Side-chain swaps in a minibinder against TorD

The target is the cytoplasmic chaperone TorD from Psychrobacter.

Target sequence: MREIDKLLSPLEALQKAVETAGGQTELAKSIDPNQEKLKQQNIWNWLNRDKKTSAKWVVKVSQATGVSCHELRPDIFPEPANDPSNQQDLA

Starting binder sequence: KKEKKKEEEEEDDEEDDRILERVIRAIRAIVRAAAKNGQSISEAAFEELKQKMYRVMKLIGADPDLVEVFFSNLRKMLQ

Folding the sequences together gives this model.
């Protein structure tokens, strides 16, 4: 049970973010409460088609769920120590 | 002008993400190449890259906070 630092794949990190938010719809509403720009279908596509969080939305997913930008997209954010100061809230 | 009418019916951010990822990749390549040569990137050069990325964010309607987070991560990588 000690996940001592197994680096998650981008898909696994996105799955963790979805679970933390309580589901795909809940994640979309956390980020965009009016659901005008981000809907459940978009997150479904990230999970099933792209296998990674959208680059356009990754910071907001990180802010909503506490999953770091590095975990979600290590190809964009390769430096884990440089997370935006806790990455959990700017609300 | 780019009326890809056949694809407009699928409304999502896929094209925006392609544009954004291409720009991110280009910026990272420039910065990594300088780092591999042991060179610092000047603040003026960072500012130019940053302004280009801000323009892309505006073009695709993305949150500009990404620019600051991305460049903060990049600067840390260079240390």
């Amino acid at each position: 049970m000690r996940e001592i630092d197994k680096l998650l794949s981008p898909l696994e990190a996105l799955q963790k973010a979805v679970e933390t938010a309580g589901g795909q719809t809940e994640l979309a509403k956390s980020i965009d409460p009016n659901q005008e720009k981000l809907k459940q279908q978009n997150i479904w596509n990230w999970l099933n088609r792209d296998k990674k969080t959208s680059a356009k939305w990754v910071v907001k997913v990180s802010q909503a769920t506490g999953v770091s930008c590095h975990e979600l997209r290590p190809d964009i954010f390769p430096e884990p120590a440089n997370d935006p100061s806790n990455q959990q809230d700017l609300a | 002008k780019k009326e890809k009418k056949k694809e407009e019916e699928e409304e999502d951010d896929e094209e925006d993400d392609r544009i954004l990822e291409r720009v991110i990749r280009a910026i990272r390549a420039i910065v990594r190449a300088a780092a591999k040569n042991g060179q610092s990137i000047s603040e003026a050069a960072f500012e130019e890259l940053k302004q280009k990325m801000y323009r892309v964010m505006k073009l695709i309607g993305a949150d500009p906070d990404l620019v600051e987070v991305f460049f903060s991560n990049l600067r840390k990588m260079l240390q």

Every structure and every effect on binding described here comes from computation, not from experiment.

The first candidate makes the swap K6A in the binder's first helix, where K6 has no lasting contact with the target. Is it predicted to bind more strongly than the starting design, which serves as the baseline? No, the two are about equivalent. A6 makes no lasting contact either, which probably explains the result, and the swap is not kept.

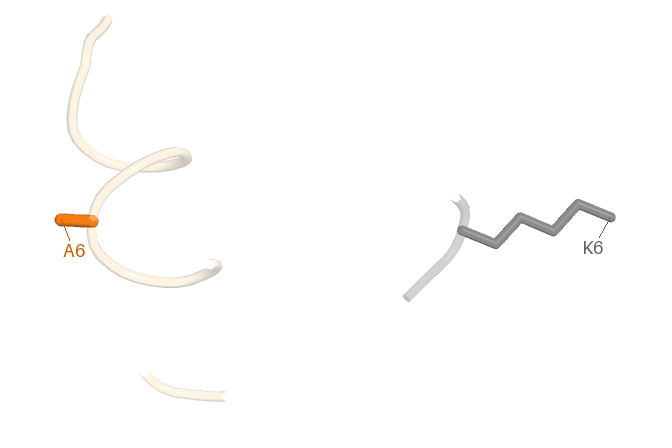
K6A, with no target residue near enough to draw; close-ups show the old side chain in gray, the new one in orange and target residues in blue. These views use one predicted model apiece and draw its polar contacts as dashes; the description keeps to bonds found in a majority of the models.

V23T changes a helix 2 residue with no stable target contact, while K76A shortens a helix 4 lysine that rests against the target's E79 and N82. What would you expect the pair to do to binding, if anything? Probably nothing, according to the prediction. A76 still touches E79, and the binder's M77 gains contact with the target's P78. The long lysine seems dispensable, and the baseline stays as it is.

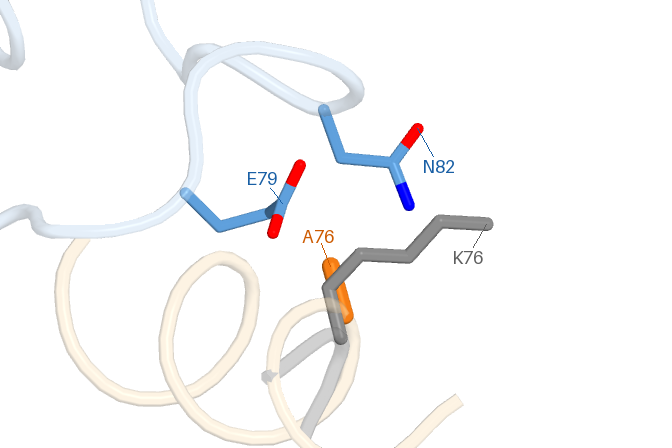
K76A beside the target's E79 and N82.

R28L replaces a helix 2 arginine that hydrogen-bonds to the backbone of the target's D75. Does this compromise binding? It doesn't; predicted binding strengthens. L28 now lies against the target's P78. Leucine suits the nonpolar ring of proline, and that fit apparently outweighs losing both the arginine's hydrogen bond and the one between the binder's D13 and the target's W57. R28L joins the baseline.

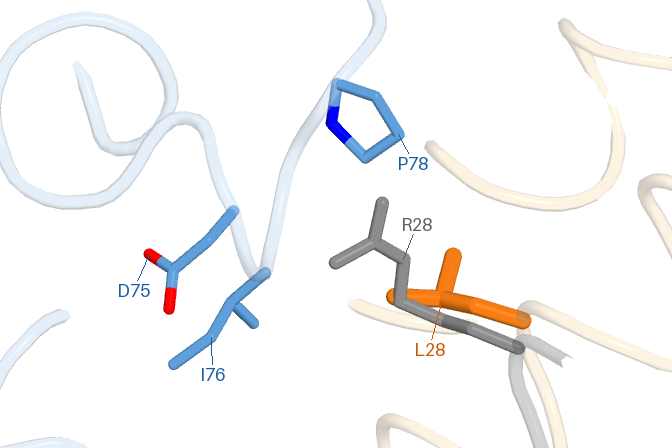
R28L with the target's D75, I76 and P78.

The next candidate combines R25Y in helix 2 with G61D in a loop. R25 has no steady partner on the target, and G61 only grazes the target's K37 and K56. Could these swaps boost affinity? Yes, a boost is predicted. Y25 hydrogen-bonds to the target's R73 and D75 and leans on D75, while D61 merely brushes K56. Tyrosine, with a broad ring for packing and a hydroxyl for polar partners, offers a plausible explanation, although neither swap is tested alone. Both are carried forward alongside R28L.

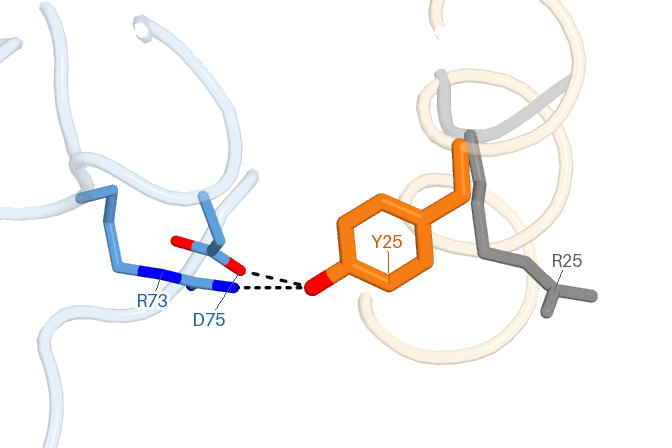
R25Y with the target's R73 and D75.

K6A returns, now with E10D, which shortens a loop glutamate that skims the target's N42. K6 still has no lasting target contact. Is binding preserved in this candidate? Yes, predicted binding is essentially unchanged. A6 remains uninvolved, and D10 keeps the same charge and the same faint contact. Both positions appear peripheral, and neither swap is adopted.

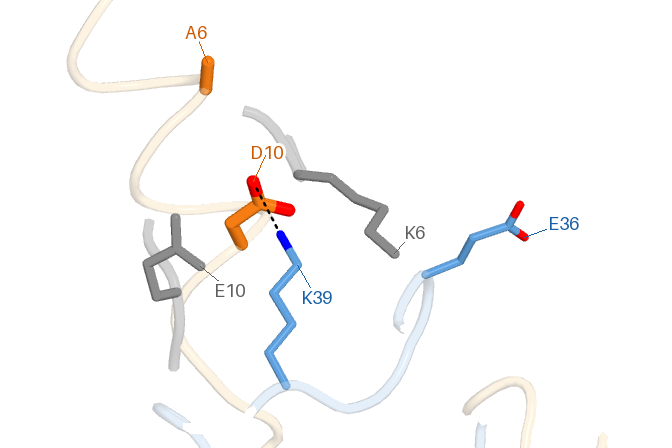
E10D and K6A, drawn with the target's E36 and K39.

L20Q puts a polar amide in place of a helix 2 leucine that nestles against the target's A55 and K56. Is this candidate a stronger binder than the baseline? No, it is predicted to be far weaker. Q20 touches A55 and hydrogen-bonds to its backbone, but loses the contact with K56. Elsewhere, the binder's Y25 and N73 lose their hydrogen bonds to the target's R73 and E79, respectively, and the binder's F70 moves from the target's I76 to F77. Leucine's nonpolar fit probably helps seat the wider interface, something a new hydrogen bond does not replace. L20 stays.

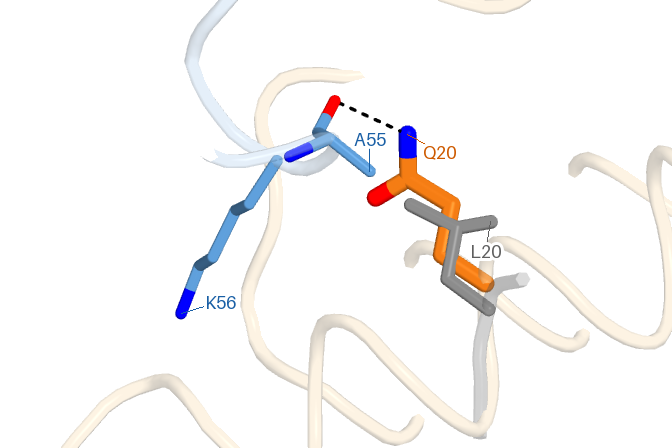
L20Q with the target's A55 and K56.

E14N and I60H come together. In helix 2, E14 lies against the target's R49 and forms a salt bridge with it, though it is also near the like-charged D50. In helix 3, I60 hydrogen-bonds through its backbone to the target's K56. What should these swaps do to binding strength? The prediction is that they weaken it. N14 hardly reaches R49 or D50, H60 keeps the backbone bond, and the binder's L20 loses contact with the target's A55. The cost could come from the reduced contact with R49, the disturbed packing or the histidine itself, and this pair cannot separate them. Both are dropped.

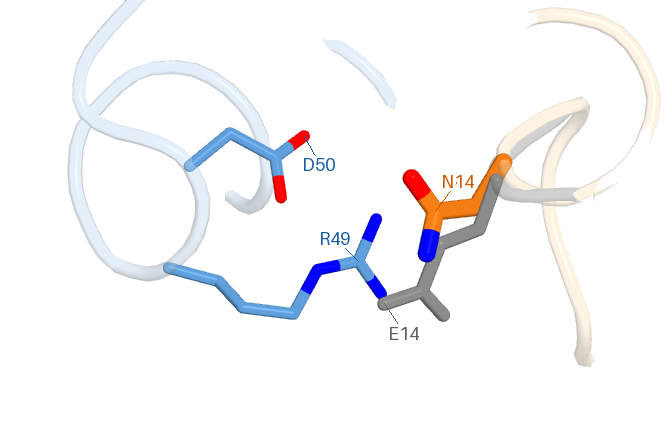
E14N with the target's R49 and D50.

Another candidate pairs E10D with D17P. E10 only brushes the target's N42, whereas D17, in helix 2, sits against the target's S54 and A55 and hydrogen-bonds to S54 and the backbone of A55 and K56. Does the pair compromise binding? Yes, predicted binding suffers. D10 has no stable contact, P17 just grazes S54, and the binder shifts on the target. Its E21 gains a salt bridge to the target's K52, while its D13 loses one to K56. Since E10D made little difference earlier, proline is the likelier cause: it cannot reproduce aspartate's hydrogen bonds and tends to distort helices. The baseline stands.

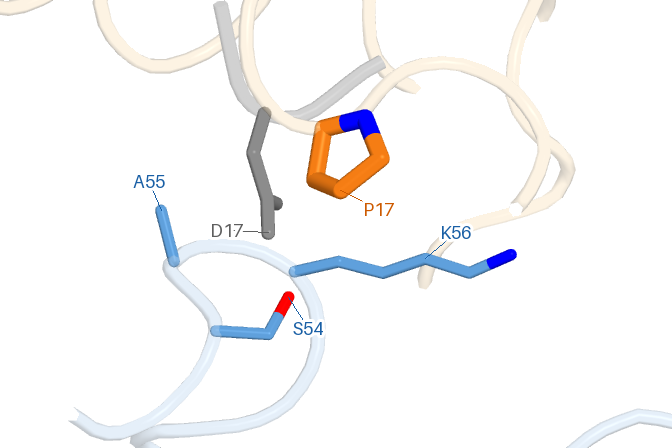
D17P with the target's S54, A55 and K56.

A62Y enlarges a loop alanine that touches the target's K56, and L66S shrinks a helix 4 leucine that rests on the target's V59 and F77. Could the combination raise affinity? No, it is predicted to reduce it greatly. Y62 still meets K56 and S66 still meets V59, but both S66 and the binder's V69 lose touch with F77, which the binder's F70 now contacts. Serine is probably too small and polar for this hydrophobic patch, though a bulky tyrosine in the loop may share the blame. Neither is kept.

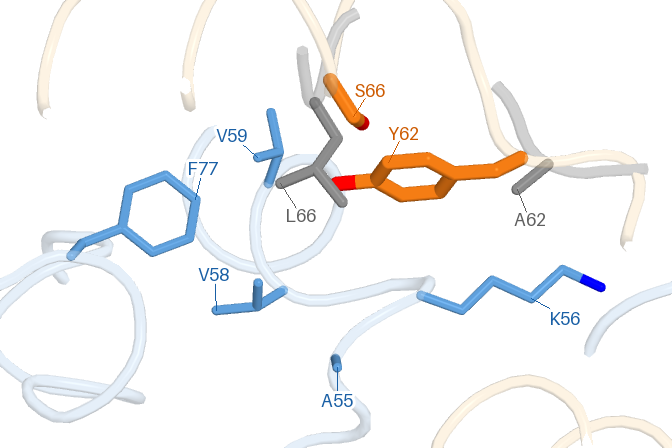
L66S and A62Y with the target's A55, K56, V58, V59 and F77.

D16S replaces a helix 2 aspartate that forms a salt bridge with the target's K56. Is binding preserved? Yes, it is essentially preserved in the prediction, even though S16 makes no lasting target contact. The bridge may be redundant because the binder's D13 also pairs with K56. The baseline keeps D16.

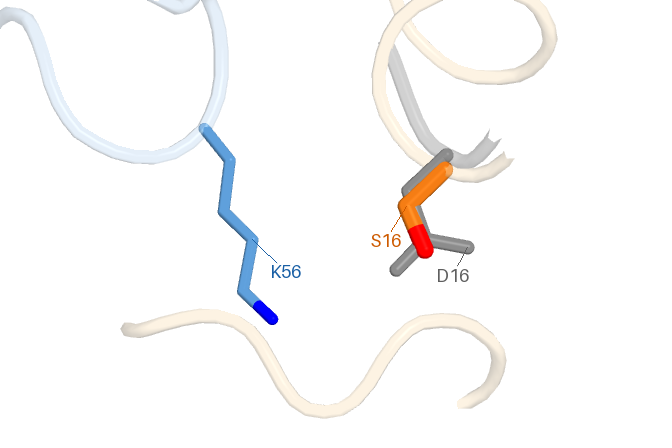
D16S with the target's K56.

K6H changes the helix 1 lysine that has no steady target partner, and E14Q neutralizes the glutamate that pairs with the target's R49 near D50. Is this candidate expected to bind more tightly than the baseline? No, it comes out about equal. H6 stays uninvolved, while Q14 still lies against R49 without the salt bridge. Losing attraction to R49 may be offset by losing repulsion from D50. Glutamine also keeps a reach that the shorter asparagine lacks, so length may matter more than charge here, although I60H clouds that comparison. Neither swap goes forward.

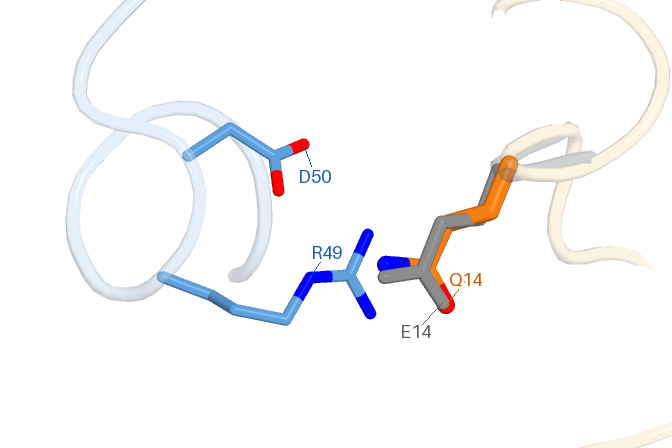
E14Q with the target's R49 and D50.

F70L replaces a helix 4 phenylalanine that leans on the target's I76. What effect on binding would you expect, if any? Probably none, by the prediction. L70 settles against the target's F77 instead, and the binder's L66 gives up its own contact with F77. This nonpolar patch seems able to rearrange around either hydrophobic side chain. F70 is retained.

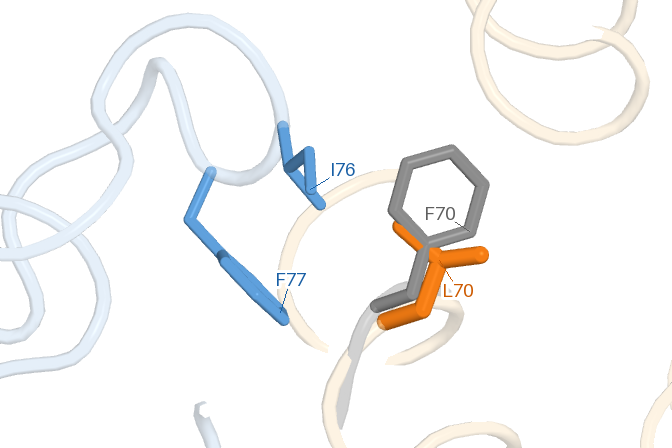
F70L with the target's I76 and F77.

N73D and M77H both alter helix 4. The binder's N73 touches the target's F77 and E79 and hydrogen-bonds to the E79 backbone, while its M77 lies along the target's P78 and E79. Do these swaps compromise binding? Yes, modelled binding is weaker. D73 keeps only the F77 contact, H77 scarcely reaches E79, and the binder's K76 loses E79 too. Aspartate lacks asparagine's side-chain hydrogen-bond donor and brings negative charge near a glutamate, while histidine may cover proline less well than flexible methionine. Either could contribute, and both are set aside.

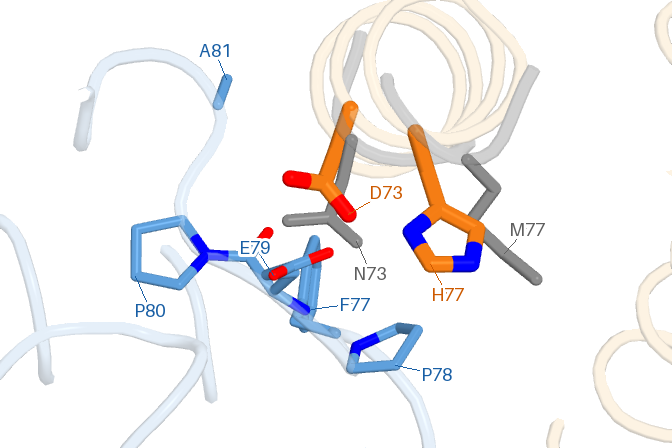
N73D and M77H with the target's F77, P78, E79, P80 and A81.

A62E puts a glutamate in place of the loop alanine that rests against the target's K56. Could it boost affinity? No, it is predicted to lower it. E62 keeps the contact and adds a salt bridge to K56, but the backbone hydrogen bond from the binder's I60 to that lysine disappears. The larger side chain may nudge the loop out of position, costing more than the charge pair returns. A62 stays.

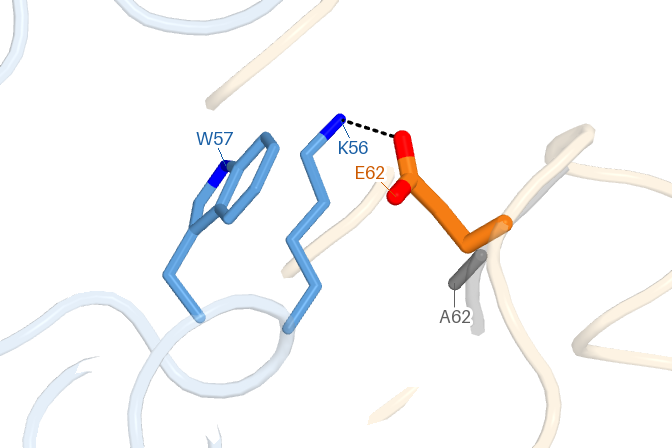
A62E with the target's K56 and W57.

D17K and E21I both replace acidic residues in helix 2. D17 hydrogen-bonds to the target's S54 and the backbone of A55 and K56, while E21 touches A55 and forms a salt bridge with the target's R73. Is binding preserved in this candidate? No, predicted binding is reduced. K17 only skims the target's W46 and S54, and I21 contacts the target's I76. The binder also loses the D16 salt bridge to K56 and the Y25 hydrogen bond to R73. As with proline, losing aspartate's hydrogen bonds at position 17 is a plausible cause, but E21I may contribute. The baseline is unchanged.

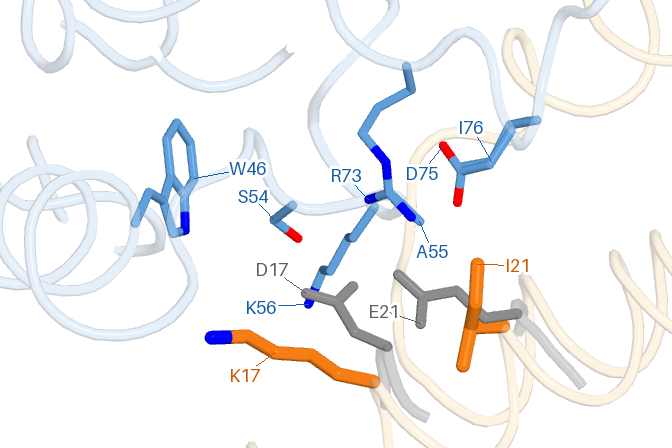
D17K and E21I with the target's W46, S54, A55, K56, R73, D75 and I76.

A62D places a shorter acid at the loop alanine beside the target's K56. Is this candidate a stronger binder than the baseline? No, it is computed to be weaker, and it is not kept. D62 has no stable target contact, and the binder's I60 again loses its backbone bond to K56. The binder's D63 and L66 also stop packing against the target's K60 and F77, respectively. Every candidate that enlarges position 62 fares worse, which suggests that the loop sits best with a small residue there.

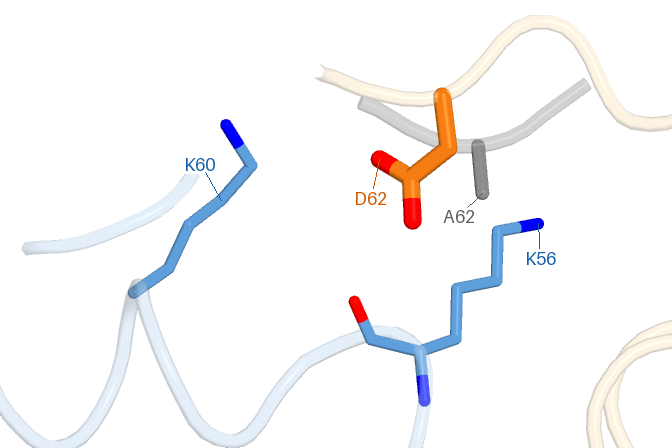
A62D with the target's K56 and K60.

The best design overall carries R25Y, R28L and G61D. It is predicted to bind far better than the starting design, and its interface is modelled with confidence.

Final binder sequence: KKEKKKEEEEEDDEEDDRILERVIYAILAIVRAAAKNGQSISEAAFEELKQKMYRVMKLIDADPDLVEVFFSNLRKMLQ

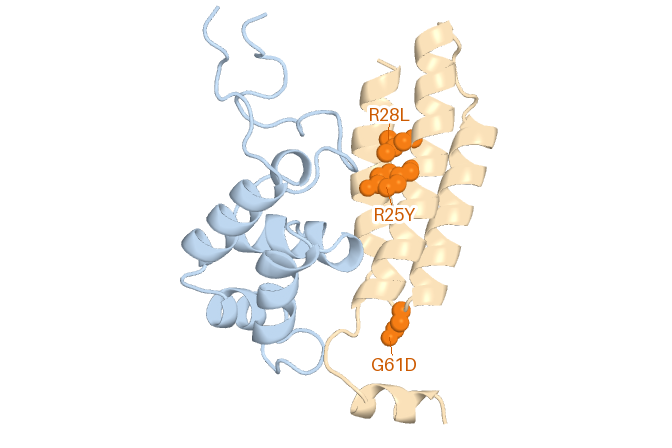
The final complex, with the target in pale blue, the binder in pale orange and the side chains that differ from the start as orange spheres.

Against this target, the predictions favor a binder whose helix 2 combines nonpolar packing with well-placed hydrogen bonds. That means leucine at 20 against the target's A55 and K56, and leucine at 28 against its P78. Paired swaps also support aspartate at 17 for the target's S54 and adjoining backbone, and tyrosine at 25 for its R73 and D75. In helix 4, they point to hydrophobic side chains at 66 and 77 for the target's V59, F77 and P78, and a neutral amide at 73 for its E79 backbone. Position 70 accepts phenylalanine or leucine, and loop position 62 does best as alanine.

The predictions disfavor polar replacements for the leucines at 20 and probably 66, proline or lysine at 17, and larger or acidic residues at 62. The swaps tried at binder positions 6, 10, 16, 23 and 76 appear to matter little, as does the charge at 14 when its length is kept. Salt bridges alone are a poor guide here, and predicted binding seems to depend more on close nonpolar fit and intact backbone hydrogen bonds.